The target was a DNA alkylation repair enzyme-like protein from Rickettsiales.

Target sequence: MDMEDLSRLITSEFNEEKFLVLAILIMQYQTAQDKEFLYNFYLNSIKHVNNWNLVDASAHHIIGAYLWDKEKDYLFTLTKSEILWERRIAIVVTWYFIKNNTLNTTFEIAKLLLNDKHDLMYKAVGWMLREAGKKDAKQ

Starting nanobody, numbered sequentially: QVQLQESGGGLVQPGGSLRLSCAASGFTFSIVSMRWYRQAPGEEREFVAFITDDGGVTNYADSVKGRFTISRDNGKNTLYLQMNSLKPEDTAVYFCVAVSPGGRKSWGQGTQVTVSS

Folding the sequences together gives this model.
């Protein structure tokens, strides 16, 4: 399945087809020599990543892995998005950093999201803070 | 090609104020986050302030918090730093920095700020 096919399929009404695209992207990302291309594909498709399971399965694998050794300013822009899933991406991406023993970004992003009243945001922020707390206790 | 040109530096007495400007061209200014850094002689470059692409989030180094204000005008492709209550410790070359969504920094050439009696 080439990138043109993925670009079309990510716009599907069916969550399962979107999930398939994201699974393919994650697999390609792991071996790609041009990771920036796949990162930009994800960013250009972000409006179609529009369910909690799509976010939670993919965001840290692509955005987290790509920004790990780079400036994370983009995550801060996502915290103010009117789009729920972009705000969820901002915090769930930090799961990659937690797994790699970097906790400060989770705390910074969570602070900006404390006033977000959406139930799925409370759950995502709480989840990431618990993950960070587990890592911090071991340190 | 990203181009960032700082201006507004100069010599000022302690307690004084300066406003730095950074004119941006060669990229879409409204989609990038912006930062100010500074470098005193013999020191490493130090973070000063950060602003998101739409201005919705700002952050400051503790040493300047309450005294400096970062802002942007996306209609004029310009980043600003208002520096109040200046101290000799603020003496440095100040750099404008653009940060792409991919986390890549582009640096200006800097403008000198000197706080001295």
């Amino acid at each position: 399945m080439d990138m043109e096919d993925l670009s079309r399929l990510i716009t599907s009404e069916f969550n399962e087809e979107k999930f398939l695209v994201l699974a393919i992207l994650i697999m390609q990302y792991q071996t790609a020599q041009d990771k920036e291309f796949l990162y930009n594909f994800y960013l250009n498709s972000i409006k179609h990543v529009n369910n909690w399971n799509l976010v939670d399965a993919s965001a840290h694998h692509i955005i987290g892995a790509y920004l790990w050794d780079k400036e994370k300013d983009y995550l801060f822009t996502l915290t103010k998005s009117e789009i729920l899933w972009e705000r969820r991406i901002a915090i769930v991406v930090t799961w990659y950093f937690i797994k790699n023993n970097t906790l400060n970004t989770t705390f910074e992003i969570a602070k900006l999201l404390l006033n977000d009243k959406h139930d799925l945001m409370y759950k995502a922020v709480g989840w990431m803070l618990r993950e960070a707390g587990k890592k911090d206790a071991k340190q | 090609q990203v181009q960032l040109q700082e201006s507004g530096g100069g010599l000022v007495q302690p307690g004084g104020s300066l406003r730095l400007s950074c004119a941006a061209s060669g990229f879409t200014f409204s989609i990038v986050s912006m930062r100010w850094y500074r470098q005193a002689p013999g020191e490493e470059r130090e973070f000063v302030a950060f602003i998101t692409d739409d201005g919705g989030v700002t952050n400051y180094a503790d040493s300047v918090k309450g005294r400096f204000t970062i802002s942007r005008d996306n209609g004029k492709n310009t980043l600003y730093l208002q520096m109040n209550s200046l101290k000799p410790e603020d003496t440095a070359v100040y750099f404008c920095v653009a940060v792409s969504p991919g986390g890549r920094k582009s640096w200006g050439q800097g403008t000198q700020v000197t706080v001295s009696s």

All structures and binding effects here are model predictions, and experiments might show otherwise.

## Candidate 1

Given F50L, G103Y and K105R, predicted binding dropped sharply from that of the starting nanobody, which remained the current lead. Binder F50, in CDR2, had rested on target D73 and F76. In CDR3, G103 had hydrogen-bonded backbone to backbone with target E71, and K105 had formed a salt bridge to it. The variant could not be placed reliably, and no single mutation could be blamed.

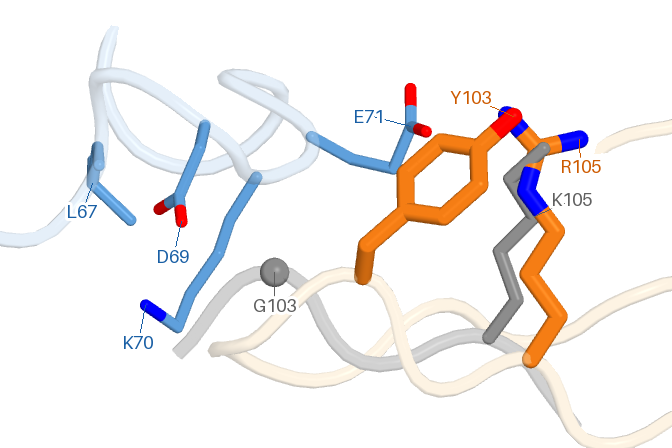
G103Y and K105R overlaid on the earlier pose near target L67, D69, K70 and E71, with old side chains gray, new ones orange and target residues blue. Only one of the repeated predictions is pictured each time, with dashes for its possible hydrogen bonds; the discussion ignores those that don't recur across predictions.

## Candidate 2

The P101I change in CDR3 greatly decreased predicted affinity. The proline had lain against target Y74, its backbone hydrogen-bonded to Y39. Isoleucine is also hydrophobic but leaves the backbone freer; with no dependable pose, the contacts could not explain the loss.

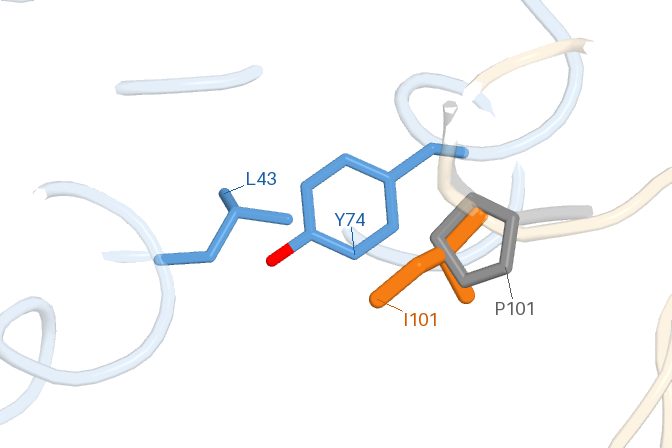
P101I beside target L43 and Y74.

## Candidate 3

Modelled engagement by the V57I variant waned. This CDR2 position touched target K80 and L112 with either side chain, and binder S33 gained a hydrogen bond to target D73. The extra methyl group reached no new partner, though nothing in the contacts accounted for the decline.

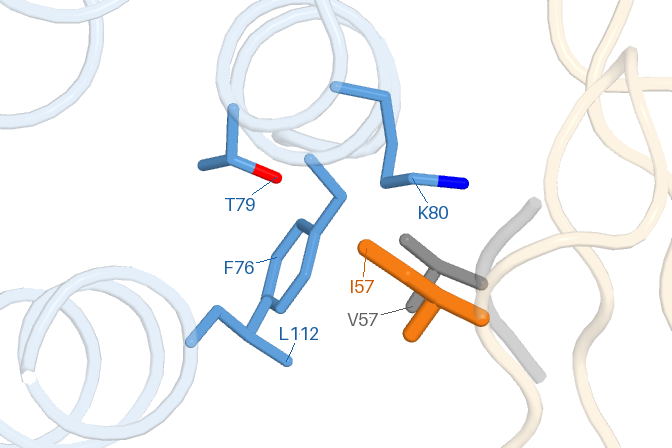
V57I among target F76, T79, K80 and L112.

## Candidate 4

Computationally, the binder carrying R35Y, V57I and P101K compared unfavorably with the current lead. R35, in CDR1, had formed salt bridges with target E71 and D73, which neutral tyrosine cannot do. Lysine brought charge to the position facing target Y74, and V57I had already fared worse alone. Any of these might have contributed, and the pose was uncertain.

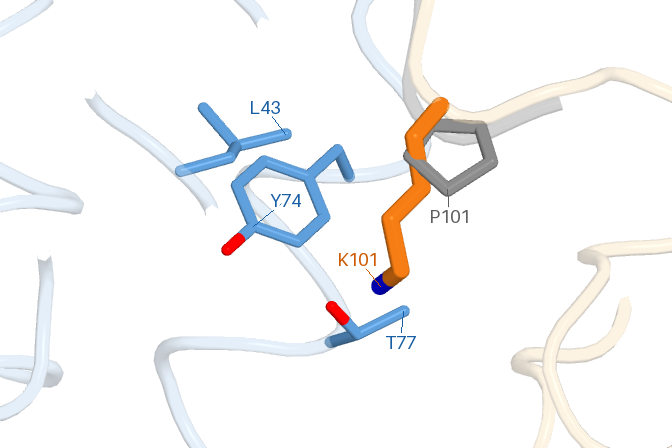
P101K overlaid on the earlier pose near target L43, Y74 and T77.

## Candidate 5

With R35K, T52S and P101N together, the predicted complex weakened greatly and had no clear arrangement. Lysine kept the charge at 35 but lacked arginine's broad, forked head for spanning target E71 and D73. Serine removed a methyl group where binder T52 had met target F76 and T77, and asparagine made 101 polar. Their effects could not be separated.

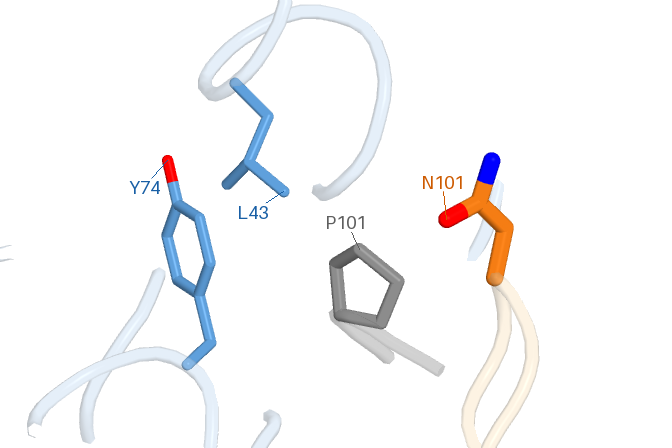
P101N overlaid on the earlier pose near target L43 and Y74.

## Candidate 6

Predicted binding, given S33I, D53E and G56Y, fell steeply. Binder S33 had sat against target D73 and binder D53 against T77, while G56 only grazed K80. Every replacement was larger, so crowding was plausible, but there was no trustworthy pose to confirm it.

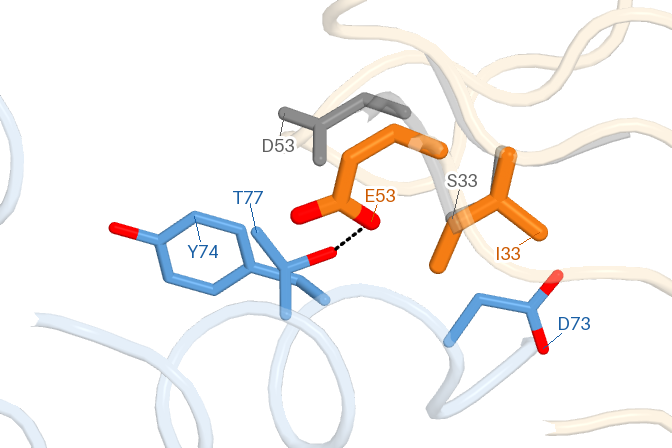
S33I and D53E near target D73, Y74 and T77.

## Candidate 7

Together, S33R, R35N and G102V greatly reduced predicted affinity, leaving the binding mode unresolved. Moving the arginine from 35 to 33 evidently did not rescue the pairing with target E71 and D73. Valine also added bulk where binder G102 had skimmed target Y39, Y66, L67 and K70.

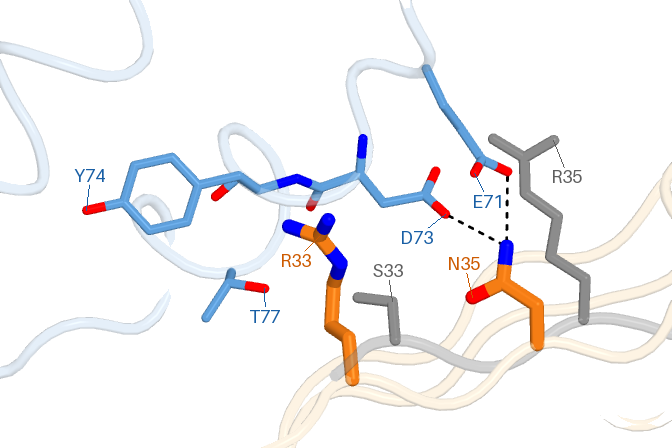
S33R and R35N near target E71, D73, Y74 and T77.

## Candidate 8

Computed engagement by the K105R variant weakened. Arginine preserved lysine's packing and salt bridge with target E71, and binder S33 gained a hydrogen bond to target D73. However, binder R35 no longer packed against E71, suggesting that the larger head group disturbed how these basic residues shared the glutamate.

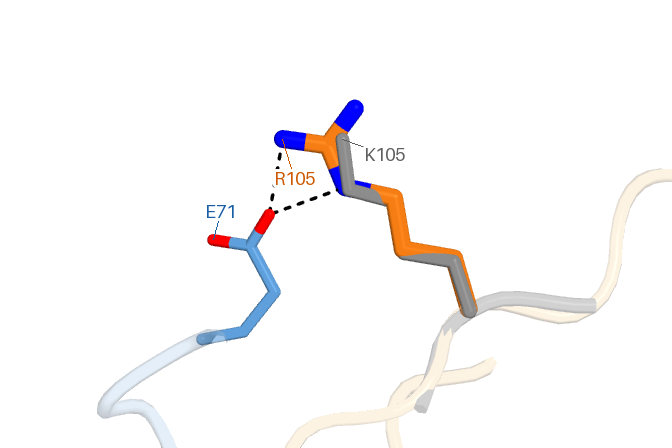
K105R beside target E71.

## Candidate 9

In the prediction, the binder carrying G56S bound less favorably than the current lead. This CDR2 glycine had only brushed target K80. Serine adds a hydroxyl and restricts the backbone, but the variant's placement was too uncertain to reveal a cause.

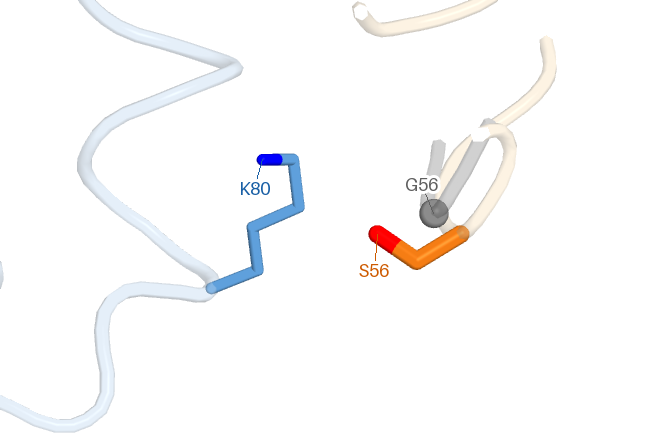
G56S beside target K80.

## Candidate 10

With S30R, the predicted complex stayed about as strong as before. Neither serine nor arginine at this CDR1 position touched the target consistently, so the added charge presumably had no partner. The starting nanobody remained the current lead.

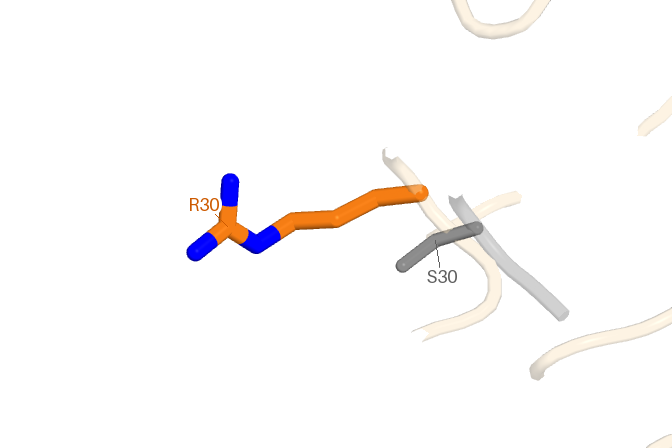
S30R, with no target residue close enough to be drawn.

## Candidate 11

Given R35I, F50H and T52P, modelled binding dropped heavily, and no convincing pose emerged. Isoleucine could not reproduce the salt bridges to target E71 and D73. Histidine offered a smaller, more polar ring to target F76, and proline could have strained CDR2 where threonine had met F76 and T77. The individual costs were unknown.

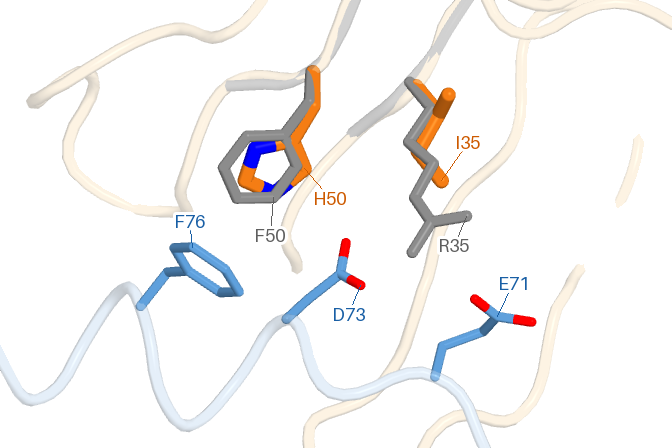
F50H and R35I overlaid on the earlier pose near target E71, D73 and F76.

## Candidate 12

The D53L change in CDR2 increased predicted affinity, and this candidate became the current lead. Leucine lay against target T77, as aspartate had. It may have suited the threonine's methyl group better, or helped by removing negative charge near an acidic surface. Binder S33 also gained a hydrogen bond to target D73, but that bond had appeared in poorer candidates too.

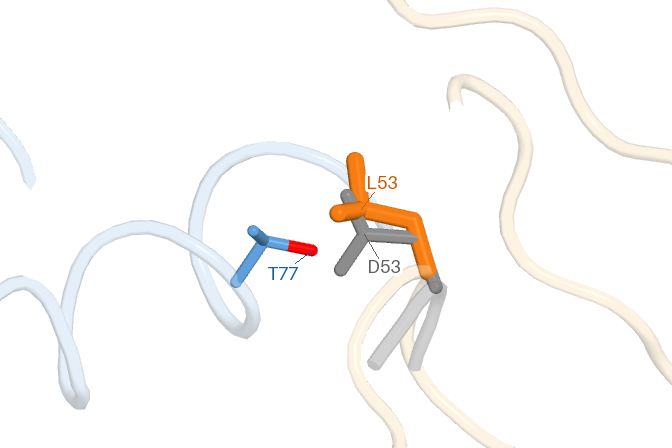
D53L beside target T77.

## Candidate 13

When S33A was added to the current lead, predicted engagement waned dramatically. Binder S33 had nestled against target D73 and hydrogen-bonded to it. Alanine lacks only the hydroxyl, yet the variant had no reliable pose, which suggested that this small polar group mattered beside the aspartate.

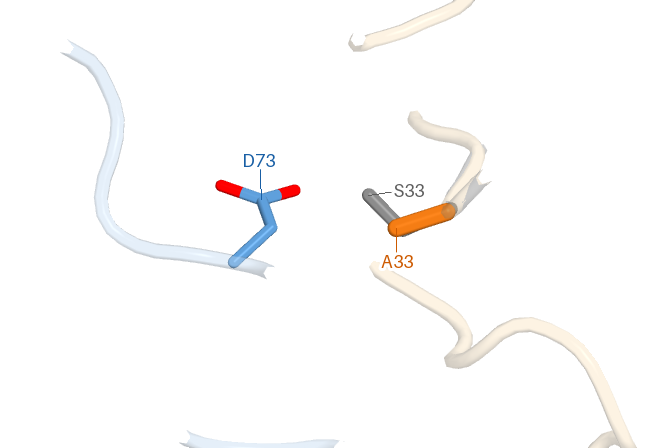
S33A overlaid on the earlier pose beside target D73.

## Candidate 14

Computationally, the binder carrying M34S, G56S and P101I bound far more favorably than the current lead and replaced it, retaining D53L. I101 kept the backbone hydrogen bond to target Y39 and the contact with Y74, and extended its hydrophobic reach to L43. S56 now pressed against target K80. Binder V32 settled onto target D73 and Y74, while binder L53 left T77.

Position 34 made no lasting target contact as methionine or serine. It usually points into a nanobody's core, so shrinking it may have let CDR1 shift. P101I and G56S had each fared worse alone in the starting nanobody, so their value apparently depended on context, and no single mutation could take the credit.

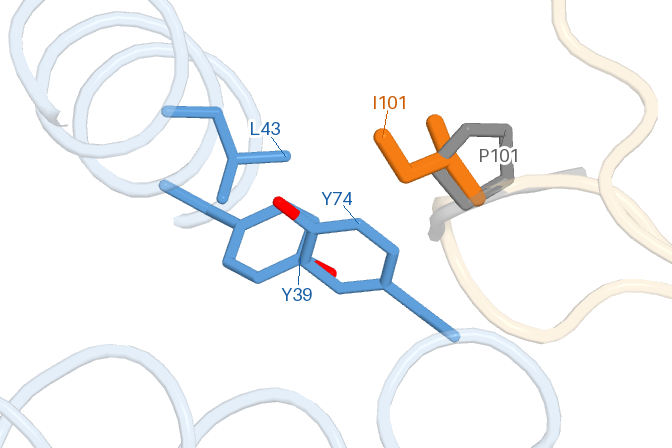
P101I among target Y39, L43 and Y74.

## Candidate 15

With V32Y, R35Y and I101M combined, the modelled complex weakened severely and lost its defined pose. Tyrosine added bulk where binder V32 had fitted against target D73 and Y74, and flexible methionine replaced the branched side chain on target L43 and Y74. R35Y removed the salt bridges to E71 and D73, a plausible but unisolated cause.

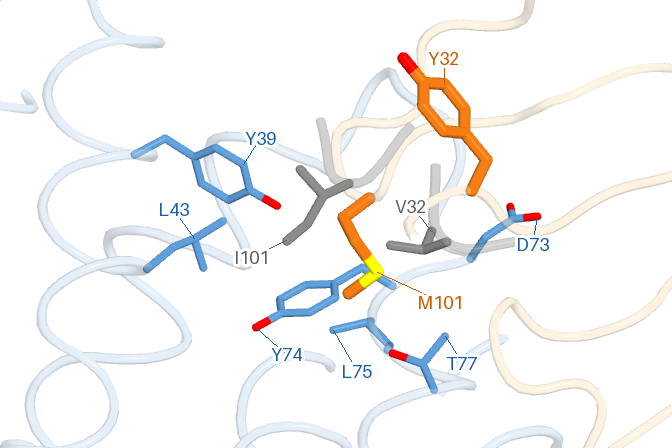
I101M and V32Y overlaid on the earlier pose near target Y39, L43, D73 and Y74.

## Candidate 16

Predicted binding, given R35N alone, fell far below that of the current lead, with no credible placement on the target. Asparagine is short and neutral, and could not replace arginine's salt bridges to target E71 and D73. This isolated change supported the inference that R35 anchored the interface, consistent with every other replacement tried there.

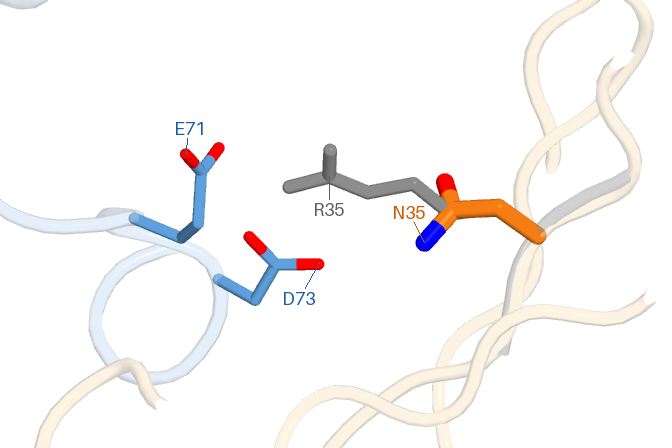
R35N overlaid on the earlier pose near target E71 and D73.

## What the target wanted

The best design was candidate 14, carrying M34S, D53L, G56S and P101I. It had a confidently modelled interface and was predicted to bind far better than the starting nanobody.

Final sequence: QVQLQESGGGLVQPGGSLRLSCAASGFTFSIVSSRWYRQAPGEEREFVAFITLDGSVTNYADSVKGRFTISRDNGKNTLYLQMNSLKPEDTAVYFCVAVSIGGRKSWGQGTQVTVSS

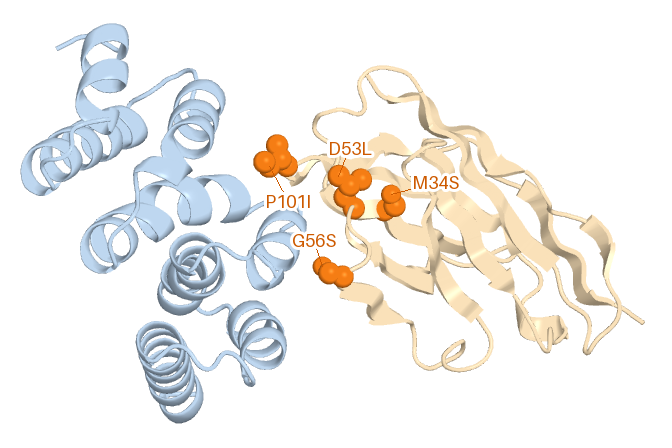
The whole final complex, with the target pale blue, the binder pale orange and side chains that differ from the start as orange spheres.

The predictions favored a precise polar match to target E71, in a loop, and D73, on a helix. That meant binder arginine at 35 spanning both, serine at 33 hydrogen-bonding to D73, and lysine at 105 pairing with E71. Binder G103 held the E71 backbone, V99 lay against both acids, and R104 paired with target E36, though the last two were never varied.

Around this center, the favored binder covered the target's helices with mostly nonpolar or small side chains: V32 on D73 and Y74, I101 on L43 and Y74, F50 and T52 on F76, and S56 and V57 around K80. Leucine was preferred to aspartate at 53, while I101 and S56 were favored only together, alongside S34 and L53.

The predictions argued against replacing R35, removing the hydroxyl at 33, or making even the conservative swaps V57I and K105R. Extra charge at 30, away from the interface, brought no predicted benefit.